# A nanobody against a CENP-V/GFA domain

A tyrosine sits in a loop of the target, followed by a glutamate and a second tyrosine, offering a binder both aromatic surface and charge. The target is a CENP-V/GFA domain-containing protein from Sphingomonadales, possibly a single domain of it. Every structure and outcome here is a model's prediction, and none comes from an experiment.

Target sequence: MGLVIAAGETREGGCHCGAVRFSFTVPEGAIIRRCNCTICAMKGVVMLDVPMASLKITRGEDALTLYTFGSGQAKHRFCSRCGIHTFHQLRSEPDHYGVNLACVDGVSIYELAQVPVFNGQRHPGDGNAYEYTGVLRFAPIKP

Starting nanobody: EVQLVESGGGVVQPGGSLRLSCVASRIIVSTIPMAWYRQTPGNQRDWLATIKPSGRTYYADSVKGRFTVSRDNAKNTVYLQMNSLRPEDTALYYCRDLILNYWGQGTLVTVSS

Predicted complex (target, then binder):
């Protein structure tokens, strides 16, 4: 079963407690992925890349907490009340966000048939190849 | 199923140029990250360049400044422009769909004096 997201579509989302809300437009060539780097693995995030210009915070900009580490290039935004990661500024594409797809209204990440895994452990920003390491596939337990 | 067909390889003298083409079917190259690799006998395939759907490009240090990846969406084709070629660029060159992990059969580039 596939996720229904269409290019050009405006989608809305937010954190769990409702303090943070946002909207964005699904871009042409949108990619849904995980990343195997430590922060993305620990967040458990399945992300959708969107242009920064298309994402608008519609509620609770004051409630977003910024987390950075290392070079400080990737900027991770969490709701200060419920702790939910909402989106982060991408290191590989600084004019884009990786939106936490689980925060998008109407989305179930467990209905994705497959999710490619980007090799963030060997990140291109550190001189490594821009590559993927594998694909996670959903295998229903029953028929 | 997805098919990737490389062409444009050949024999060229050092300092020369070649443009490789990768024509895709059953995928739209503007919607997925596409990459070029090369392989010498007995070695692993080496990553050279990637072009993302956004148009942003990435290059291995060994080819940066000499190779350019691009695409023509109307022809569903990805290109690798190779300039200032050196004998160590002699290899079999492949294009790759980075999401579905399809490879072409490769096109041979030989750089010799």

Numbering runs sequentially along each chain, without an antibody scheme. Mutations are always in the binder. Each design is made from, and compared with, the reference: the best design so far, which only a superior one replaces.

## Around the target's Y130 and Y132

What does R56S+I99V do to the starting design? It is inferior by the score. In the reference, binder R56 hydrogen-bonds to the backbone of target S92 and lies against E93, while binder I99 rests on target P116 and Y132. Both replacements are shorter and may lose their reach, but the model cannot place this design reliably, and neither mutation can be singled out.

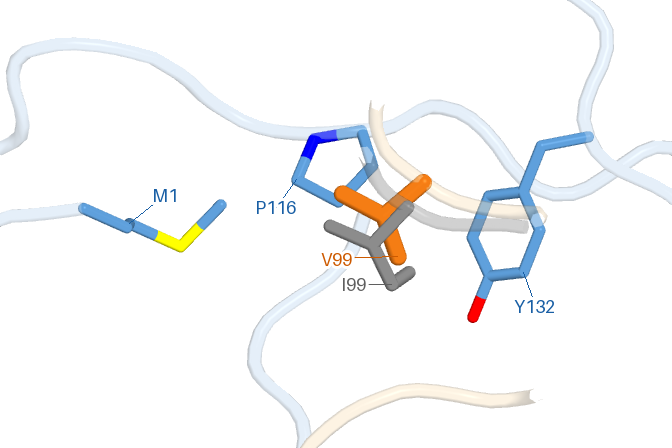
I99V near target M1, P116 and Y132, with the old side chain gray, the new one orange and target residues blue. Dashes in these pictures mark polar contacts in a single prediction; only those that persist from model to model count as bonds in the text.

How does P33R+Y58M fare? Predicted binding is weaker. Binder P33 normally touches target I31 and Y132, and binder Y58 meets target P124 and Y130. Arginine brings positive charge near the target's own R33, and methionine gives up a ring. With no dependable pose, either remains a possible cause.

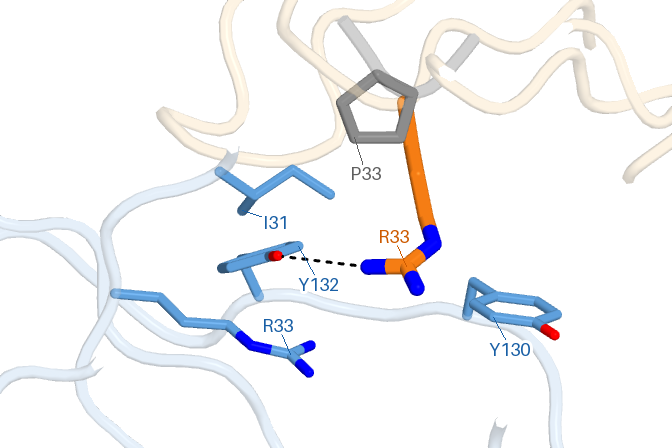
P33R beside target I31, R33, Y130 and Y132.

What about I99G alone? It is predicted to be deleterious. Glycine removes the side chain that covers target P116 and Y132. The resulting arrangement is uncertain, but that nonpolar cover probably matters.

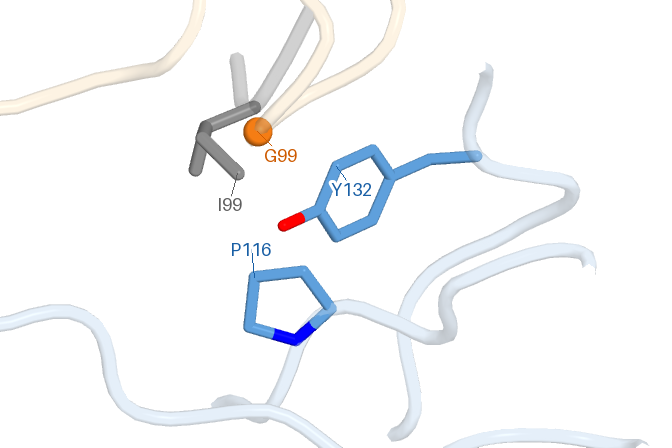
I99G with target P116 and Y132.

Does T50L change anything? It is predicted to impair binding. Binder T50 both touches target Y130 and hydrogen-bonds to its backbone. No reliable pose emerges, though leucine's extra bulk and lack of a hydroxyl are plausible reasons.

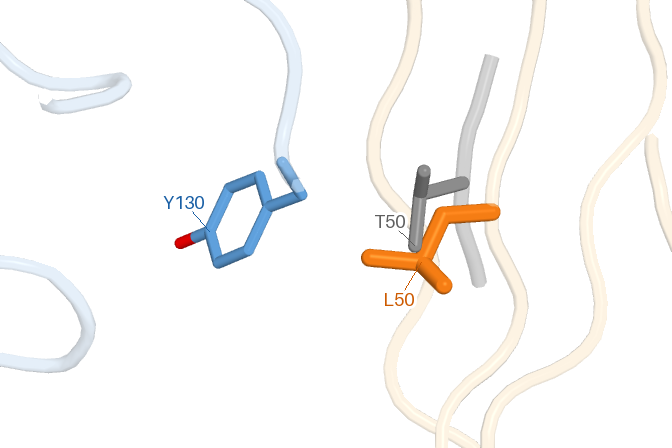
T50L next to target Y130.

Where does L98W leave us? This design is predicted to bind more weakly. Binder L98 fits against target Y130 and Y132. Tryptophan may be too large for that space, although the model settles on no position for it.

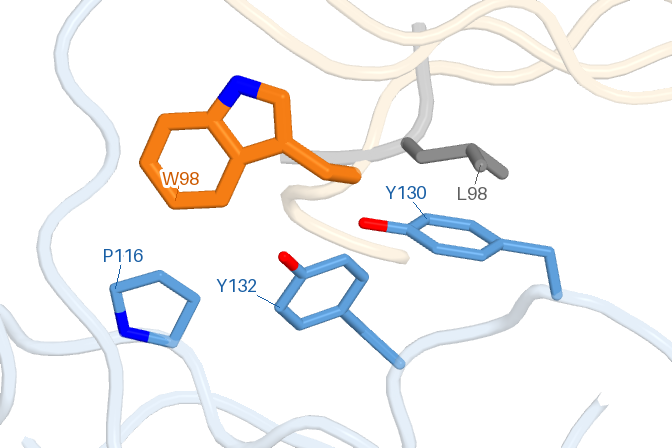
L98W among target P116, Y130 and Y132.

And two aromatic rings at once, P33Y+T50F? The pair is inferior by the score, so the starting design remains the reference. Proline's contacts with target I31 and Y132 and threonine's bond to the Y130 backbone give way to an uncertain interface. Crowding is possible at either position.

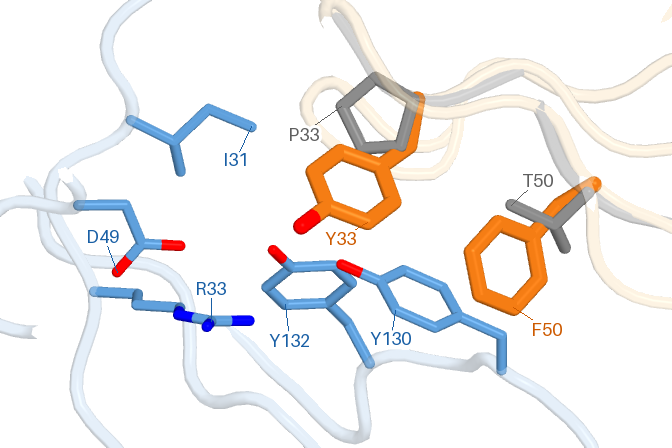
P33Y+T50F laid onto the earlier design's pose, with target I31, R33, D49, Y130 and Y132.

## CDR2, between the target's G29 and E93

What follows from S54N? Predicted binding is stronger, and this becomes the reference. Serine only grazes target E93, whereas the longer asparagine hydrogen-bonds to it. Binder R56 also trades its bond to the target's S92 backbone for a salt bridge with D95. Better pairing with this acidic loop may explain the gain.

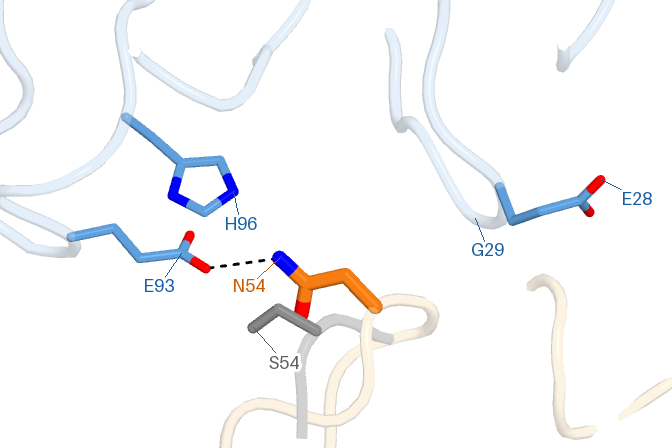
S54N with target E28, G29, E93 and H96.

How does K52L+P53T compare? It is superior by the score, and both mutations are carried forward. Binder K52 has salt bridges to target D49 and E93; leucine gives them up, keeps the contact with Y130 and adds I31. At binder position 53, proline touches target G29 and I31, while threonine stays on G29 and hydrogen-bonds to its backbone.

The neighbours adjust too. Binder N54 leaves target E93, touches I31 and bonds backbone to backbone with G29, while binder P33 loses target I31 and binder L98 loses target Y130. The new backbone bonds may outweigh these losses, but we cannot divide the credit between the mutations.

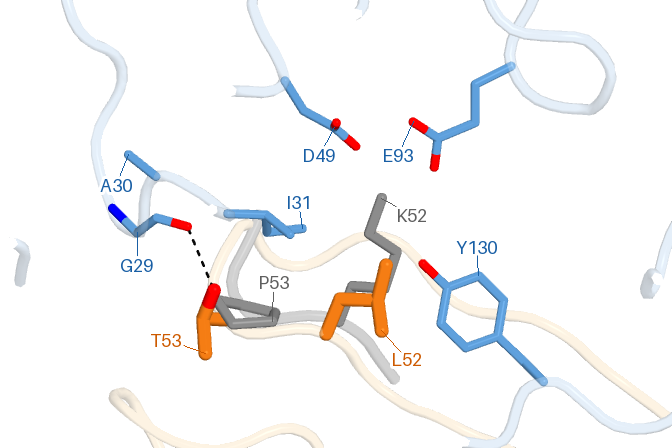
K52L+P53T with target G29, A30, I31, D49, E93 and Y130.

What happens with Y58I? Predicted binding is much weaker. In this reference, binder Y58 lies against target E93 and Y130 and hydrogen-bonds to E93. Isoleucine has neither a flat ring nor a polar group, which may be why no convincing pose is found.

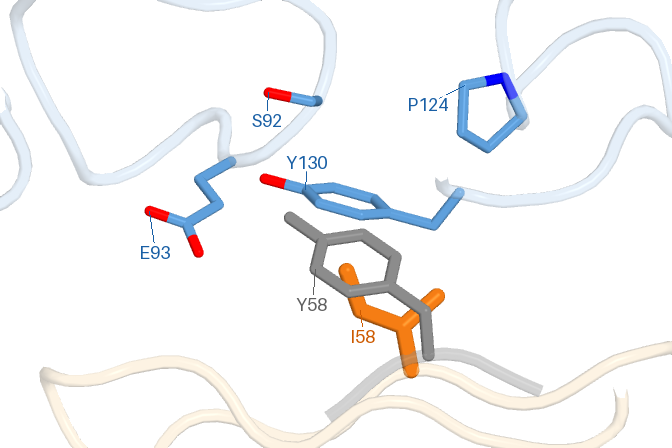
Y58I near target S92, E93, P124 and Y130.

And R56I, two residues away? It is predicted to be strongly deleterious. Binder R56 forms salt bridges with target E93 and D95, which isoleucine cannot do. The new geometry is unresolved, but this single mutation suggests that the acidic loop needs a positive partner.

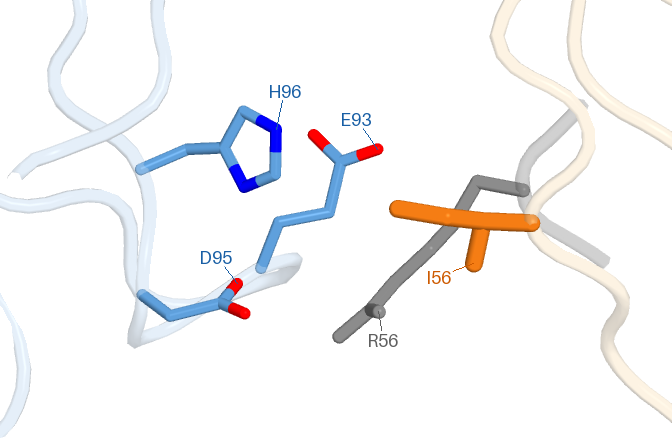
R56I facing target E93, D95 and H96.

What is the effect of T53I? The design is predicted to bind more weakly. Isoleucine keeps contact with target G29 and adds I31, but threonine's hydrogen bond to the G29 backbone disappears, as does that of binder N54. Hydrogen bonding seems worth more here than added nonpolar contact.

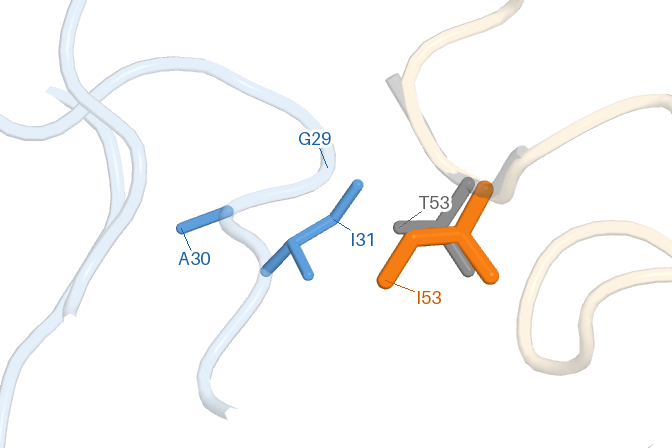
T53I beside target G29, A30 and I31.

What if T53P+N54S restores two starting residues? The result is inferior by the score. Proline touches target G29 and I31 and serine bonds to E93, but both hydrogen bonds to G29 vanish. Binder T50 loses its bond to target Y130, and W47 its contact with that residue, while binder L52 shifts from target I31 to E93. Binder T31 reaching target G29 and binder R56 regaining the target's S92 backbone apparently do not compensate.

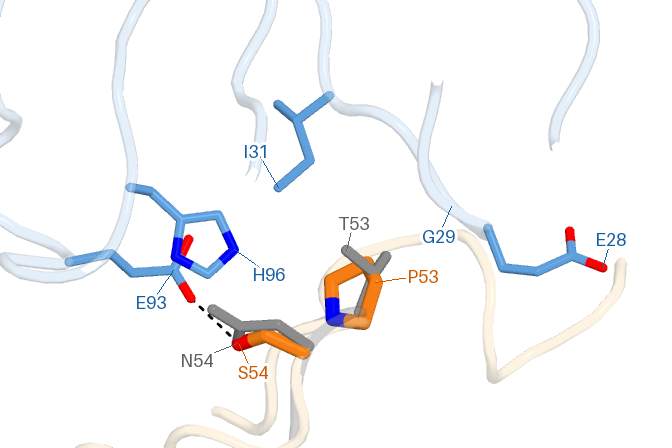
T53P+N54S, with the old binder laid onto the new pose, near target E28, G29, I31, E93 and H96.

## CDR3 and its neighbours

Does an isomer matter, as in L98I? It is predicted to impair binding. Leucine touches target Y132, and isoleucine touches both Y132 and Y130. However, binder W47 loses its contact with target Y130, and binder T50 its backbone hydrogen bond there. Branching nearer the main chain may nudge the loop away from those partners.

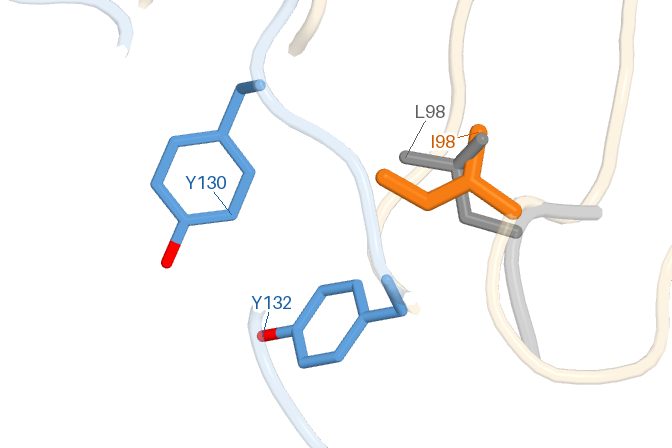
L98I against target Y130 and Y132.

What does N54S+L100I give? This design is far inferior by the score. In the reference, binder N54 engages the target's G29 backbone and I31, while binder L100 only brushes target R137. Without a trustworthy pose, the contacts cannot explain so large a drop or assign it to one mutation.

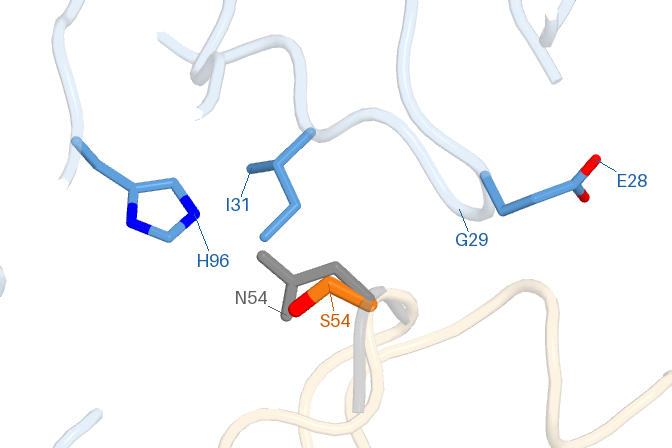
N54S laid onto the earlier design's pose, with target E28, G29, I31 and H96.

How about R96G? Predicted binding is weaker. Binder R96 forms a salt bridge with target E131, and glycine makes no lasting contact. Hydrogen bonds from binder Y37 to target E131 and from binder T50 to target Y130 also go, so the arginine may steady the whole loop.

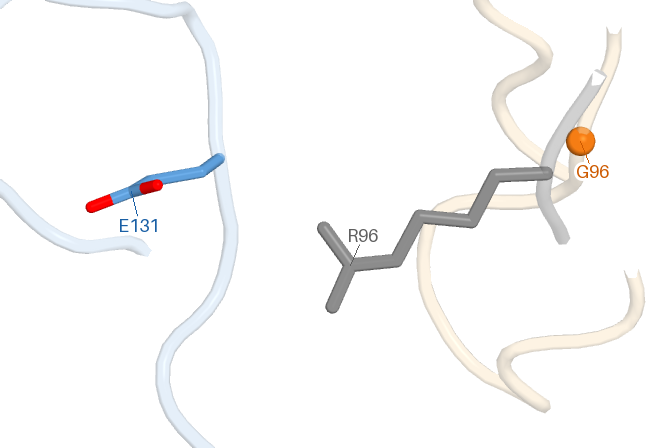
R96G opposite target E131.

## CDR2, beside the target's Y130 and I31

What does Y58H bring? It is predicted to improve binding and becomes the reference. Like tyrosine, histidine touches target Y130 and hydrogen-bonds to E93, though it no longer packs against E93. Binder R56 gains contact with target H96. A smaller polar ring may preserve what methionine and isoleucine lack while leaving the arginine more room.

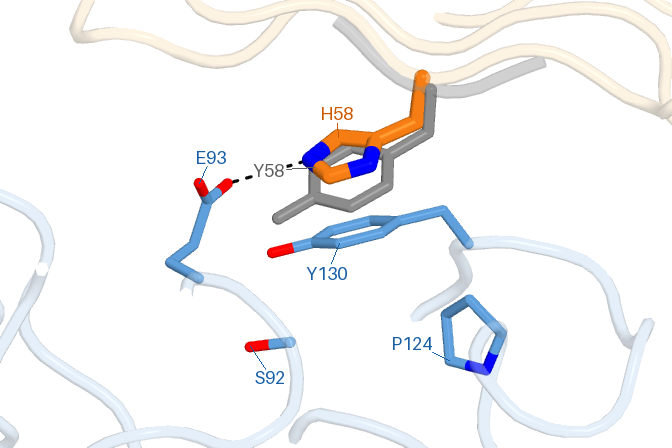
Y58H with target S92, E93, P124 and Y130.

What comes of L52E? The design is predicted to bind more tightly, and the mutation is kept. Glutamate retains leucine's contacts with target I31 and Y130, reaches Y132, hydrogen-bonds to both tyrosines and forms a salt bridge with target R33. The starting lysine puts a like charge near that arginine, so the progression from positive to neutral to negative suggests that R33 shapes the preference here.

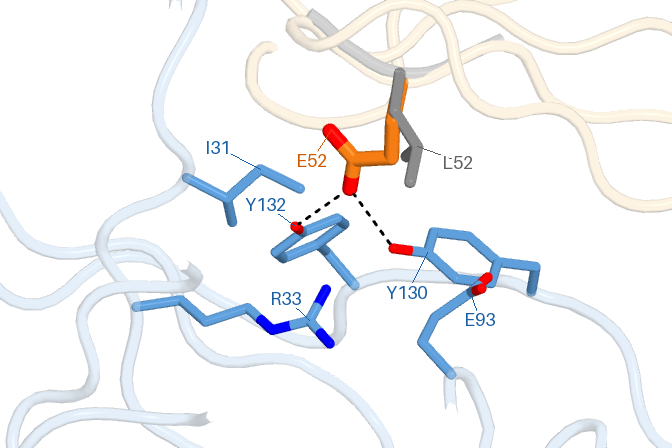
L52E among target I31, R33, E93, Y130 and Y132.

And how does N54Y turn out? It is predicted to be deleterious, and the reference stands. Tyrosine keeps target I31 and both touches and hydrogen-bonds to E93. Yet the backbone bond to target G29 is lost, and binder E52 no longer packs against target Y132. The large ring may pull CDR2 out of its better fit.

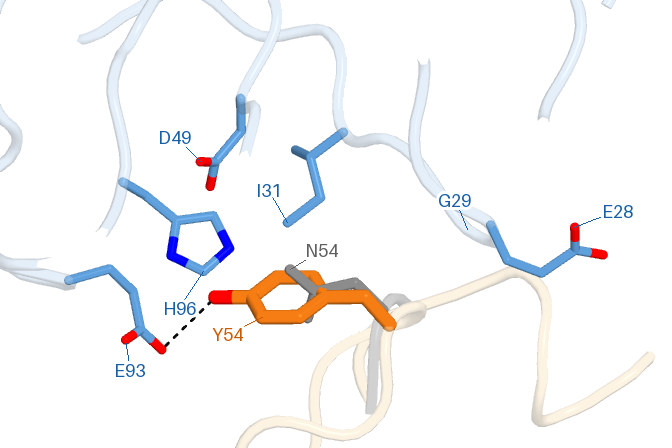
N54Y near target E28, G29, I31, D49, E93 and H96.

## What the target asks of a binder

The best design carries K52E+P53T+S54N+Y58H relative to the start. It is far superior to that start by the score, and its interface is modelled with confidence.

Final nanobody: EVQLVESGGGVVQPGGSLRLSCVASRIIVSTIPMAWYRQTPGNQRDWLATIETNGRTHYADSVKGRFTVSRDNAKNTVYLQMNSLRPEDTALYYCRDLILNYWGQGTLVTVSS

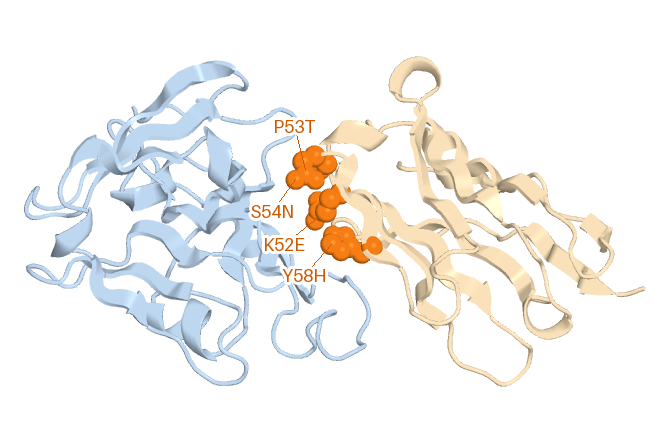
The final complex, with the target pale blue, the binder pale orange and side chains that differ from the start as orange spheres.

The predictions favor a close fit around the target's Y130, E131 and Y132. On the binder, that means a small hydroxyl-bearing residue at 50, a compact polar ring at 58, and nonpolar P33, L98 and I99 against target Y132. Framework residues W47 and Y37, never mutated here, meet target Y130 and E131 respectively.

They also favor matched charges: binder E52 for target R33, binder R56 for target E93 and D95, and binder R96 for target E131. Binder T53 and N54 complete the interface by hydrogen-bonding to the target's G29 backbone.

The changes to avoid, by these predictions, are added bulk at binder positions 50, 54 and 98, loss of the side chain at 99 or of either arginine, and isoleucine at 53, 58 or 98. A new contact tends not to pay when it costs a hydrogen bond to the backbone of target G29 or Y130.